Client: What is the starting design, and how does it sit on its target?

The target is a DUF6953 family protein from Mycobacteriales, possibly one domain of it: MSTTKEDIACWMIKQFDDQRTISQYAMVTRIKKTFGPEWVYKNENGNPAIHKGVLAEFRKLHNGSIVWDKSYRQWKDTRNKEN

The binder is a nanobody: QVQLVETGGGSVQAGDSLTLSCAASERISDFLVMGWYRQVPGKEREPVAALYWAADKTNYADSVEGRFTISRDNAKNTMYLRMSSLKPEDTAVYYCAALWISSSGQREDYWGQGTQVTVSS

Computed backbone of the complex, before any changes:
């Protein structure tokens, strides 16, 4: 099976199962290791970034429930996790 | 060893409905994604439907959207494909598939044996 944008985006959602906060740096590192370097790049500011199609799918899936914190360059999971 | 076993294939008439089942030997919630593929002789396997556990997201091929429904029963470790309004073009061997990814990034792809679906005019 070939890796798809949806595979990576859904896998990104799973990364928040045990963590409320994940930095962009950490997420890029995990994606590169798990799915390969073609899914990440350096943006015009020289910062690590995720494939735009993957990021678009990730935003659709969490629909605002995983909030981007620009100041700390990290995602914060605001979902209510029932146990 | 993860095992996936498809059942429910058969021969039907155009317009009929059919439900495929995929029984898993492991908890289906442990996979990143499970889905259905189909293959016509002489062609590559093509994706039909996928169900992503973490986001409860479903995807369908354009050719089956609105006619097929993927679903699951976690208690029975079984995934389903309900196929309605079947067309002769849906004739294929249908495969259940699953993708597992470990916390360390190790990837495993699992496939069932396939079940034949034949749709006559």
């Amino acid at each position: 099976m070939s890796t798809t944008k949806e595979d990576i985006a859904c896998w990104m959602i799973k990364q928040f199962d045990d963590q409320r906060t994940i930095s962009q740096y950490a997420m890029v590192t995990r994606i590169k290791k798990t799915f390969g370097p073609e899914w990440v790049y350096k943006n015009e500011n020289g910062n690590p970034a995720i494939h735009k199609g993957v990021l678009a799918e990730f935003r659709k899936l969490h629909n605002g429930s995983i909030v981007w914190d620009k100041s700390y360059r990290q995602w914060k999971d605001t979902r209510n996790k029932e146990n | 060893q993860v095992q996936l076993v498809e059942t429910g294939g058969g021969s039907v008439q155009a317009g009929d409905s059919l439900t495929l089942s995929c029984a898993a030997s492991e908890r289906i919630s442990d996979f990143l994604v499970m889905g259905w593929y189909r293959q016509v002789p002489g062609k590559e396997r093509e994706p039909v439907a996928a169900l992503y556990w973490a986001a409860d997201k479903t995807n369908y091929a354009d050719s089956v959207e609105g006619r097929f429904t993927i679903s699951r029963d976690n208690a029975k470790n079984t995934m389903y494909l309900r196929m309605s309004s079947l067309k002769p073009e849906d004739t294929a061997v249908y495969y259940c598939a699953a993708l597992w990814i470990s916390s360390s990034g190790q990837r495993e792809d699992y496939w069932g044996q396939g079940t034949q679906v034949t749709v006559s005019s």

Consultant: Every structure and outcome here is computed rather than measured. Numbering runs sequentially along each chain, with no antibody scheme. The binder's CDR1 and CDR2 lie against a target helix spanning Glu6 to Lys14, and CDR2 also reaches the target's Leu61. CDR3 covers the target's Trp11, Thr34 and Phe35 and, with the framework, surrounds its Met1. This design is the first baseline for changes to the binder.

Client: With phenylalanine in place of Leu32 and Arg107, and arginine in place of Tyr52, does the mutant bind less well?

Consultant: Yes, far less well by prediction, and no reliable pose emerges. In the baseline, Leu32 rests on the target's Asp7, Cys10 and Trp11, Tyr52 hydrogen-bonds to its Asp7, and Arg107 to its Met1 backbone and Thr3. Any of these could be missed.

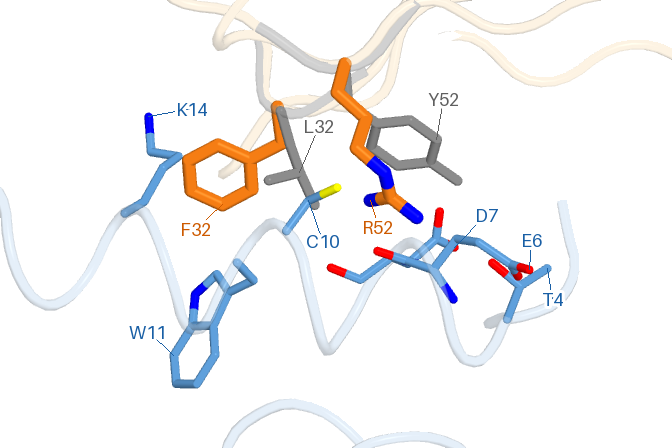
Arginine at 52 and phenylalanine at 32, overlaid on the baseline pose near the target's Asp7, Cys10 and Trp11, with old side chains gray, new ones orange and target residues blue. Here and below, any dashes link polar atoms that lie close in one sampled model; the text goes by what most predictions agree on, which may be fewer bonds.

Client: Does binding go down with asparagine in place of Leu99, proline in place of Ser103 and glycine in place of Ser104?

Consultant: Yes, predicted binding drops sharply, leaving the pose uncertain. Leu99 lies against the target's Met1, while the serines contribute little contact. Proline and glycine could reshape CDR3, but the cause is unresolved.

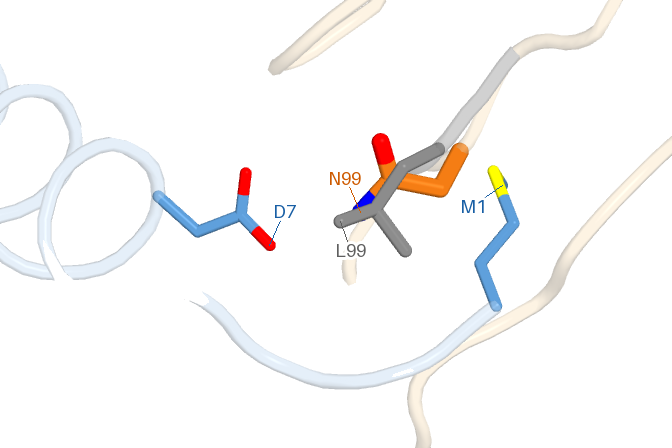
Asparagine at 99, overlaid on the baseline pose beside the target's Met1 and Asp7.

Client: Do tyrosine in place of Lys57, arginine in place of Trp100 and proline in place of Ser103 favour or disfavour binding?

Consultant: They favour it in the prediction, and this mutant becomes the baseline. Lys57 meets only the target's Leu61, whereas Tyr57 covers its Glu6 too, plausibly because a ring offers a broader surface. The binder's Ala97 also gains contact with the target's Met1. Positions 100 and 103 make no lasting contact before or after, though they may influence the loop's shape.

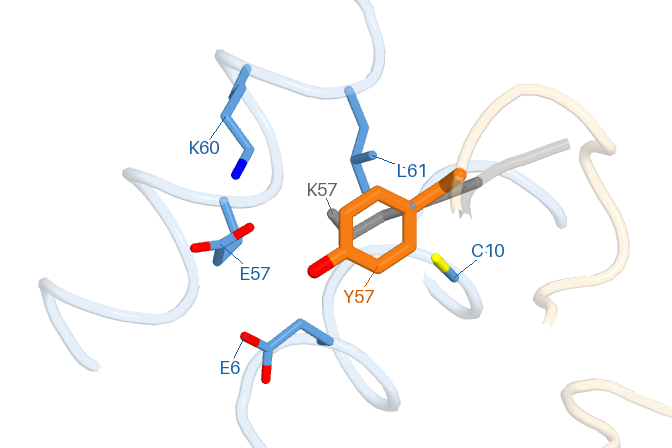
Tyrosine at 57 near the target's Glu6, Lys60 and Leu61.

Client: What do threonine in place of Ile28 and Tyr57, arginine in place of Tyr52 and glutamate in place of Asp109 do to affinity?

Consultant: They lower predicted affinity greatly, with no dependable pose. Tyr52 now hydrogen-bonds to the target's Thr4 and Asp7, and Asp109 to its Met1 backbone, while Ile28 stays clear. Removing both CDR2 tyrosines probably sacrifices much of that loop's packing.

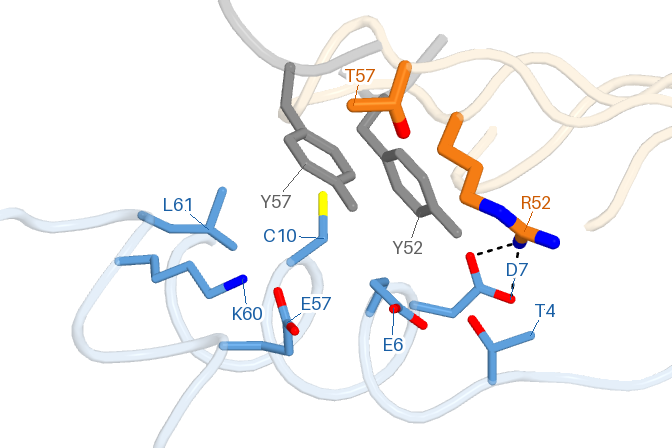
Arginine at 52 and threonine at 57 near the target's Glu6, Asp7 and Leu61.

Client: What is the expected effect of glutamine in place of Leu32, tryptophan in place of Tyr52 and phenylalanine in place of Leu99?

Consultant: Much weaker binding is expected, and the placement is unclear. Glutamine puts a polar group where leucine meets the target's Cys10 and Trp11. Tryptophan stays aromatic but is larger and lacks tyrosine's hydroxyl. Leu99 only grazes the target in this baseline.

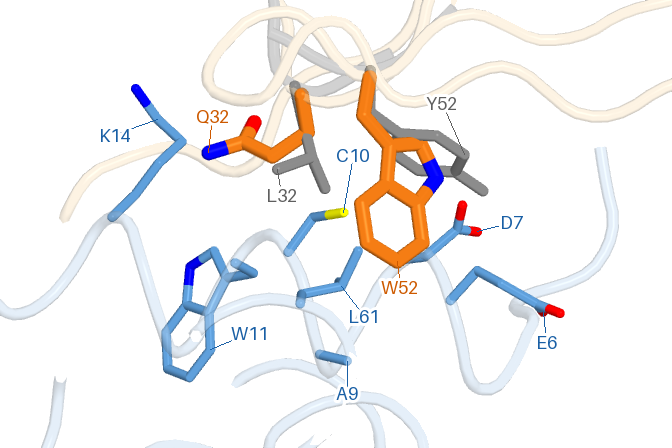
Tryptophan at 52 and glutamine at 32, overlaid on the baseline pose near the target's Asp7, Cys10 and Trp11.

Client: Is binding weaker with methionine in place of Leu32, histidine in place of Gly105 and glycine in place of Arg107?

Consultant: Yes, far weaker in the model, which finds no convincing pose. Methionine keeps position 32 hydrophobic, but glycine removes the side chain reaching toward the target's Met1 and Thr3. Histidine adds bulk where Gly105 skims the target's Thr34.

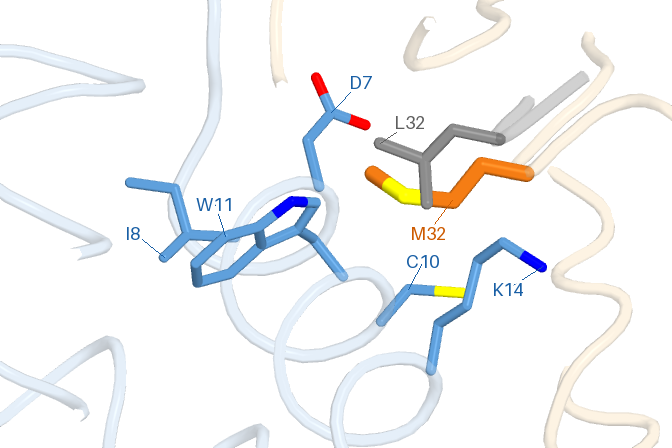
Methionine at 32 near the target's Asp7, Cys10 and Trp11.

Client: Does binding fall with alanine in place of Val33, lysine in place of Tyr57 and serine in place of Pro103?

Consultant: Yes, it is predicted to fall steeply, without a settled pose. Two changes restore starting residues, giving up the ring against the target's Glu6 and Leu61. Val33 only brushes the target's Asp7, but shrinking it might loosen the binder's own packing.

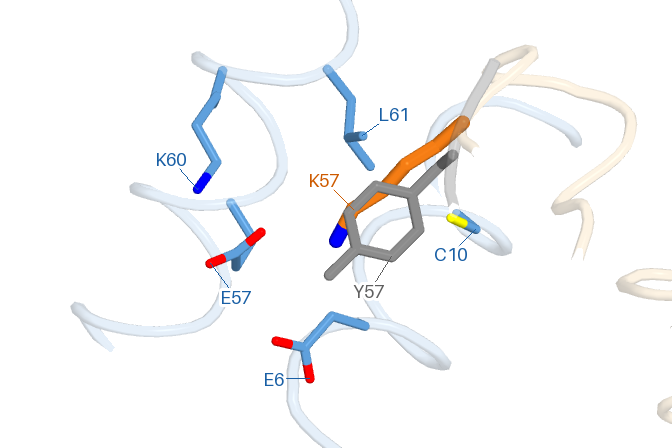
Lysine at 57 near the target's Glu6, Lys60 and Leu61.

Client: Is binding favoured by phenylalanine in place of Leu32, lysine in place of Tyr52, tryptophan in place of Ala98 and serine in place of Gly105?

Consultant: No, it is strongly disfavoured in the calculation, and no trustworthy pose results. Lysine might seem suited to the target's acidic Glu6 and Asp7, but it cannot reproduce tyrosine's flat packing. The other changes all add bulk, including at Ala98, beside the target's Met1.

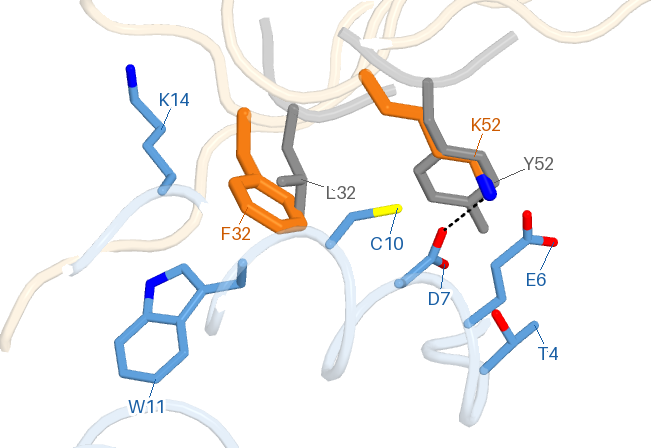
Phenylalanine at 32 and lysine at 52 near the target's Glu6, Asp7, Cys10 and Trp11.

Client: How does affinity respond to methionine in place of Ala98, aspartate in place of Ser104 and tyrosine in place of Arg107?

Consultant: Computed affinity is far lower, and the pose is undetermined. Ala98 and Ser104 hardly reach the target. Losing Arg107's hydrogen bonds to the target's Met1 and Thr3 is a plausible cause, as is shifting CDR3 toward negative charge near an acidic patch.

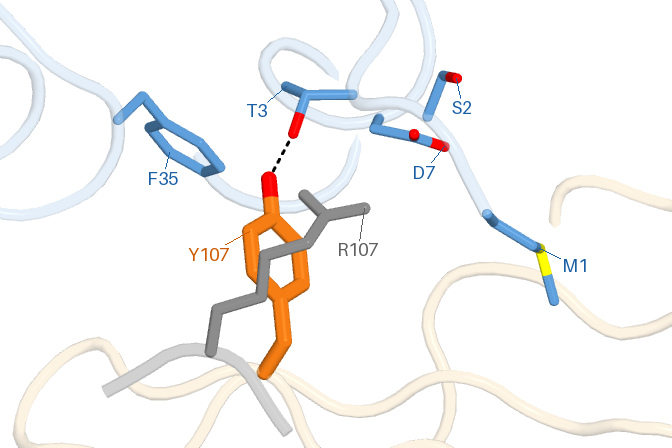
Tyrosine at 107 near the target's Met1, Thr3 and Asp7.

Client: What should I expect from threonine in place of Tyr52, glutamate in place of Trp53 and asparagine in place of Leu99?

Consultant: Expect greatly diminished binding, with no clear pose. Threonine is probably too short to cover the target's Glu6, Asp7 and Cys10 as tyrosine does. Trp53 and Leu99 make little or no contact, so the baseline's contacts say little about their share.

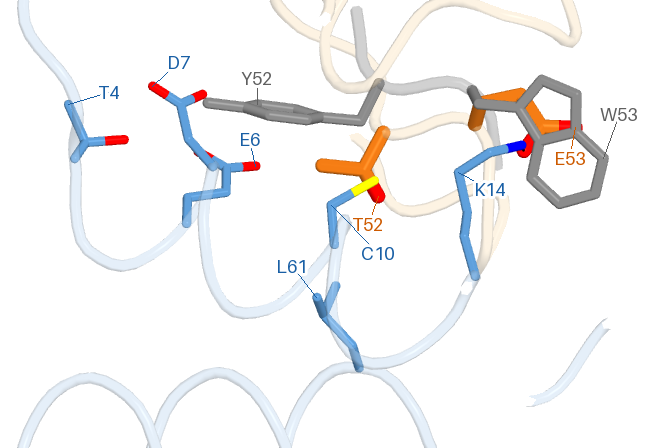
Threonine at 52 and glutamate at 53 near the target's Glu6, Asp7 and Cys10.

Client: With isoleucine in place of Val33 and Trp53, asparagine in place of Leu99 and leucine in place of Glu108, does the mutant bind less well?

Consultant: No, it is predicted to bind far better, and becomes the baseline. Ile33 packs against the target's Cys10, which Ile53 lightly touches, while Leu108 stays clear. Asn99 turns a glancing contact into a hydrogen bond with the target's Asp7, a natural partner for its amide. Two much poorer mutants also carry Asn99, so its value probably depends on its surroundings.

The interface shifts too. Tyr52 leaves the target's Asp7 for its Leu61, and Tyr37 loses contact with its Met1. The binder's Ser29 and Ala54 gain backbone hydrogen bonds to the target's Lys14 and Arg79, respectively. No single change can take the credit.

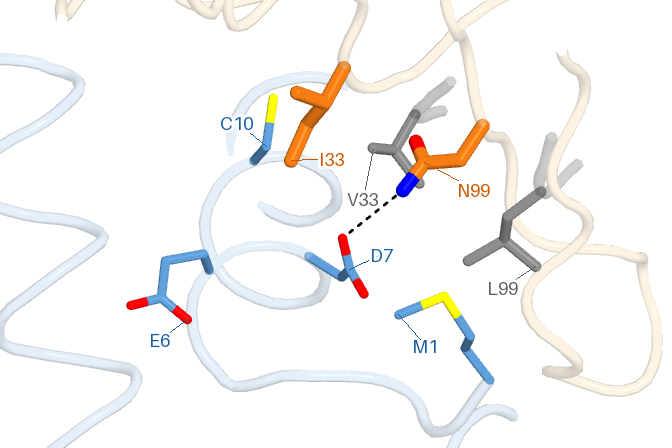
Isoleucine at 33 and asparagine at 99 near the target's Asp7 and Cys10.

Client: Does binding go down with arginine in place of Tyr52, valine in place of Ala55, and asparagine in place of Ser104 and Gly105?

Consultant: Yes, a long way in the prediction. Arg52 keeps tyrosine's contacts and adds a salt bridge to the target's Glu6, and Asn105 hydrogen-bonds to the target's Lys33 backbone. Asn104 makes no steady contact. However, Ala54 loses the target's Lys14 and Arg79, and Leu32 trades the target's Asp7 for its Lys14. Val55 still meets the target's Ile13 and Leu61, but its bulk may displace CDR2. New polar contacts need not mean a better design.

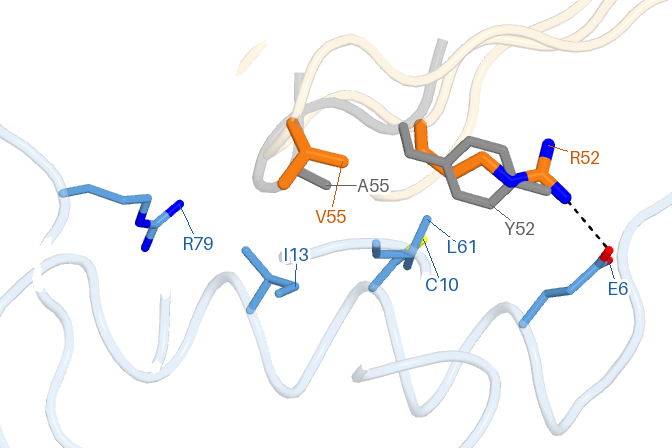
Arginine at 52 and valine at 55 near the target's Glu6, Ile13 and Leu61.

Client: Do tyrosine in place of Ile33, asparagine in place of Tyr52, and proline in place of Ala55 and Ile101 help or hinder binding?

Consultant: They hinder modelled binding severely, and no firm pose remains. All four are packing positions: Ile33 and Tyr52 on the target's Cys10, Ala55 on its Ile13 and Leu61, and Ile101 on its Trp11 and Phe35. The prolines may also distort both loops.

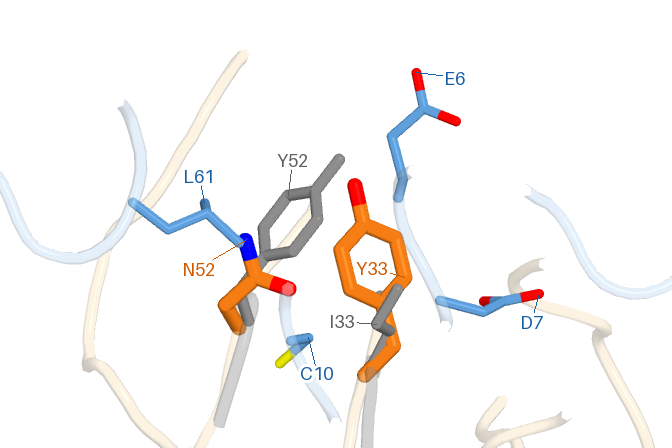
Tyrosine at 33 and asparagine at 52, overlaid on the baseline pose near the target's Cys10 and Leu61.

Client: What happens to affinity with phenylalanine in place of Ser29, valine in place of Ile33 and lysine in place of Tyr57?

Consultant: Predicted affinity falls greatly. Phe29 retains the backbone hydrogen bond to the target's Lys14, and Lys57 still meets its Leu61. But the shorter Val33 scarcely reaches the target's Cys10, and Asn99 loses its bond to the target's Asp7. That suggests a looser fit at the centre.

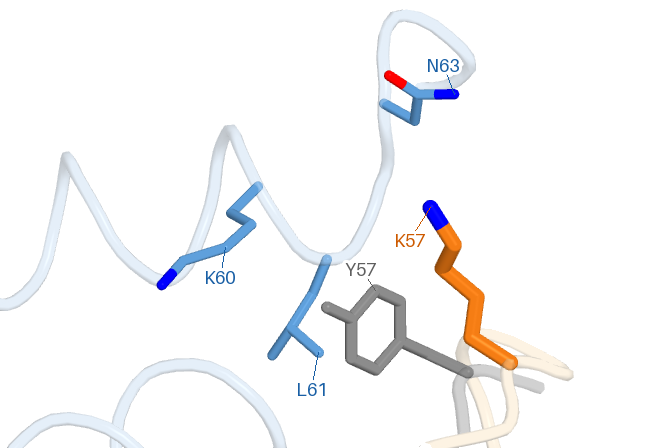
Lysine at 57 near the target's Lys60, Leu61 and Asn63.

Client: What effect is expected from tyrosine in place of Leu32, leucine in place of Tyr52 and Ile101, and valine in place of Ile53?

Consultant: A large predicted loss of binding, with the pose in doubt. Leu32 and Ile101 both meet the target's Trp11, and Tyr52 spans its Cys10 and Leu61, while Ile53 is marginal. The replacements remain largely hydrophobic, so shape probably matters as well.

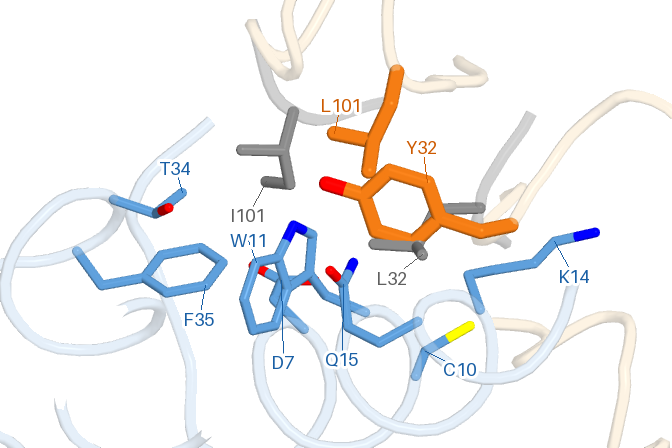
Tyrosine at 32 and leucine at 101 near the target's Cys10, Trp11 and Phe35.

Client: Is binding poorer with valine in place of Ile53, tryptophan in place of Ala54 and tyrosine in place of Arg107?

Consultant: Yes, much poorer as computed, with no credible pose. Ala54 sits against the target's Ile13 and Lys14, where tryptophan may not fit. Arg107 forms a salt bridge with the target's Asp7 in this baseline, which neutral tyrosine cannot replace.

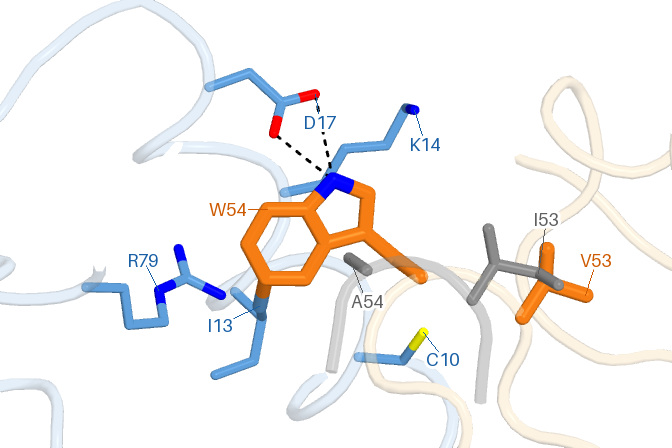
Tryptophan at 54 and valine at 53 near the target's Ile13, Lys14 and Arg79.

Client: Does binding decline with alanine in place of Ile33, leucine in place of Ala54 and serine in place of Tyr57?

Consultant: Yes, a steep decline is predicted, and the pose is unresolved. Shrinking Ile33 and Tyr57 probably removes packing on the target's Cys10 and Leu61, while leucine may crowd its Ile13 and Lys14.

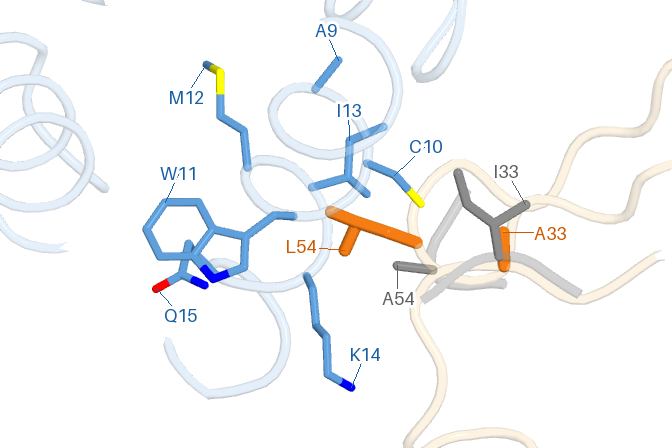
Leucine at 54 and alanine at 33, overlaid on the baseline pose near the target's Cys10, Ile13 and Lys14.

Client: Do tyrosine in place of Ser29, threonine in place of Ile33 and serine in place of Ala55 favour or disfavour binding?

Consultant: They heavily disfavour predicted binding, leaving no reliable placement. Threonine and serine bring hydroxyls to nonpolar contacts with the target's Cys10, Ile13 and Leu61, a likely cost. Ser29 bonds through its backbone, so that contact doesn't explain what tyrosine does.

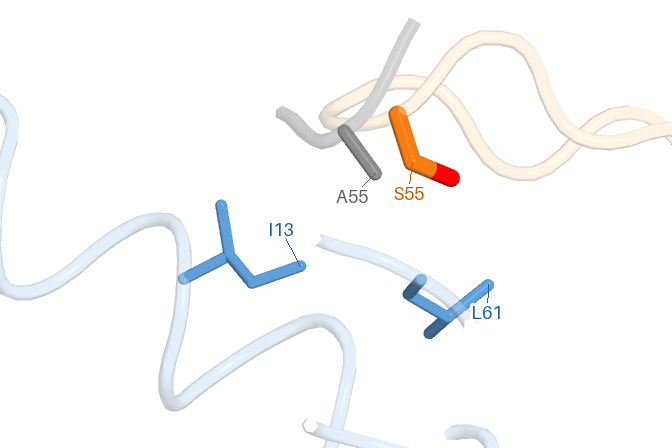
Serine at 55 near the target's Ile13 and Leu61.

Client: Which design is best overall?

Consultant: The one carrying Ile33, Ile53, Tyr57, Asn99, Arg100, Pro103 and Leu108. It is predicted to bind far better than the start, with a confidently modelled interface.

Its sequence is: QVQLVETGGGSVQAGDSLTLSCAASERISDFLIMGWYRQVPGKEREPVAALYIAADYTNYADSVEGRFTISRDNAKNTMYLRMSSLKPEDTAVYYCAANRISPSGQRLDYWGQGTQVTVSS

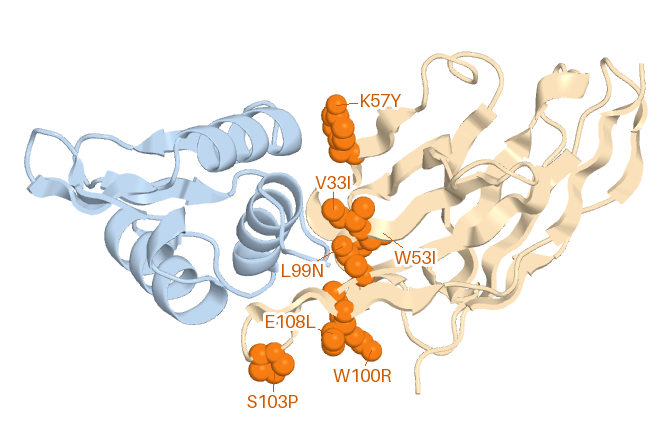
The whole final complex, with the target pale blue, the binder pale orange and side chains that differ from the start as orange spheres.

Client: So what does this target want from a binder?

Consultant: The predictions favour close hydrophobic packing around the target's Cys10, Trp11, Phe35 and Leu61, supplied by the binder's Leu32, Ile33, Ile101, Tyr52 and Tyr57. They favour small alanines at binder positions 54 and 55 against the target's Ile13, with backbone hydrogen bonds from positions 29 and 54 to its Lys14 and Arg79. The target's Asp7 suits a hydrogen-bond donor and a positive charge, here Asn99 and Arg107.

Because changes come in groups, each preference is an inference. Still, every mutant replacing Leu32, Tyr52 or Arg107 fares far worse in the predictions. They also argue against enlarging the two alanines, shrinking position 33, or giving up the ring at 57.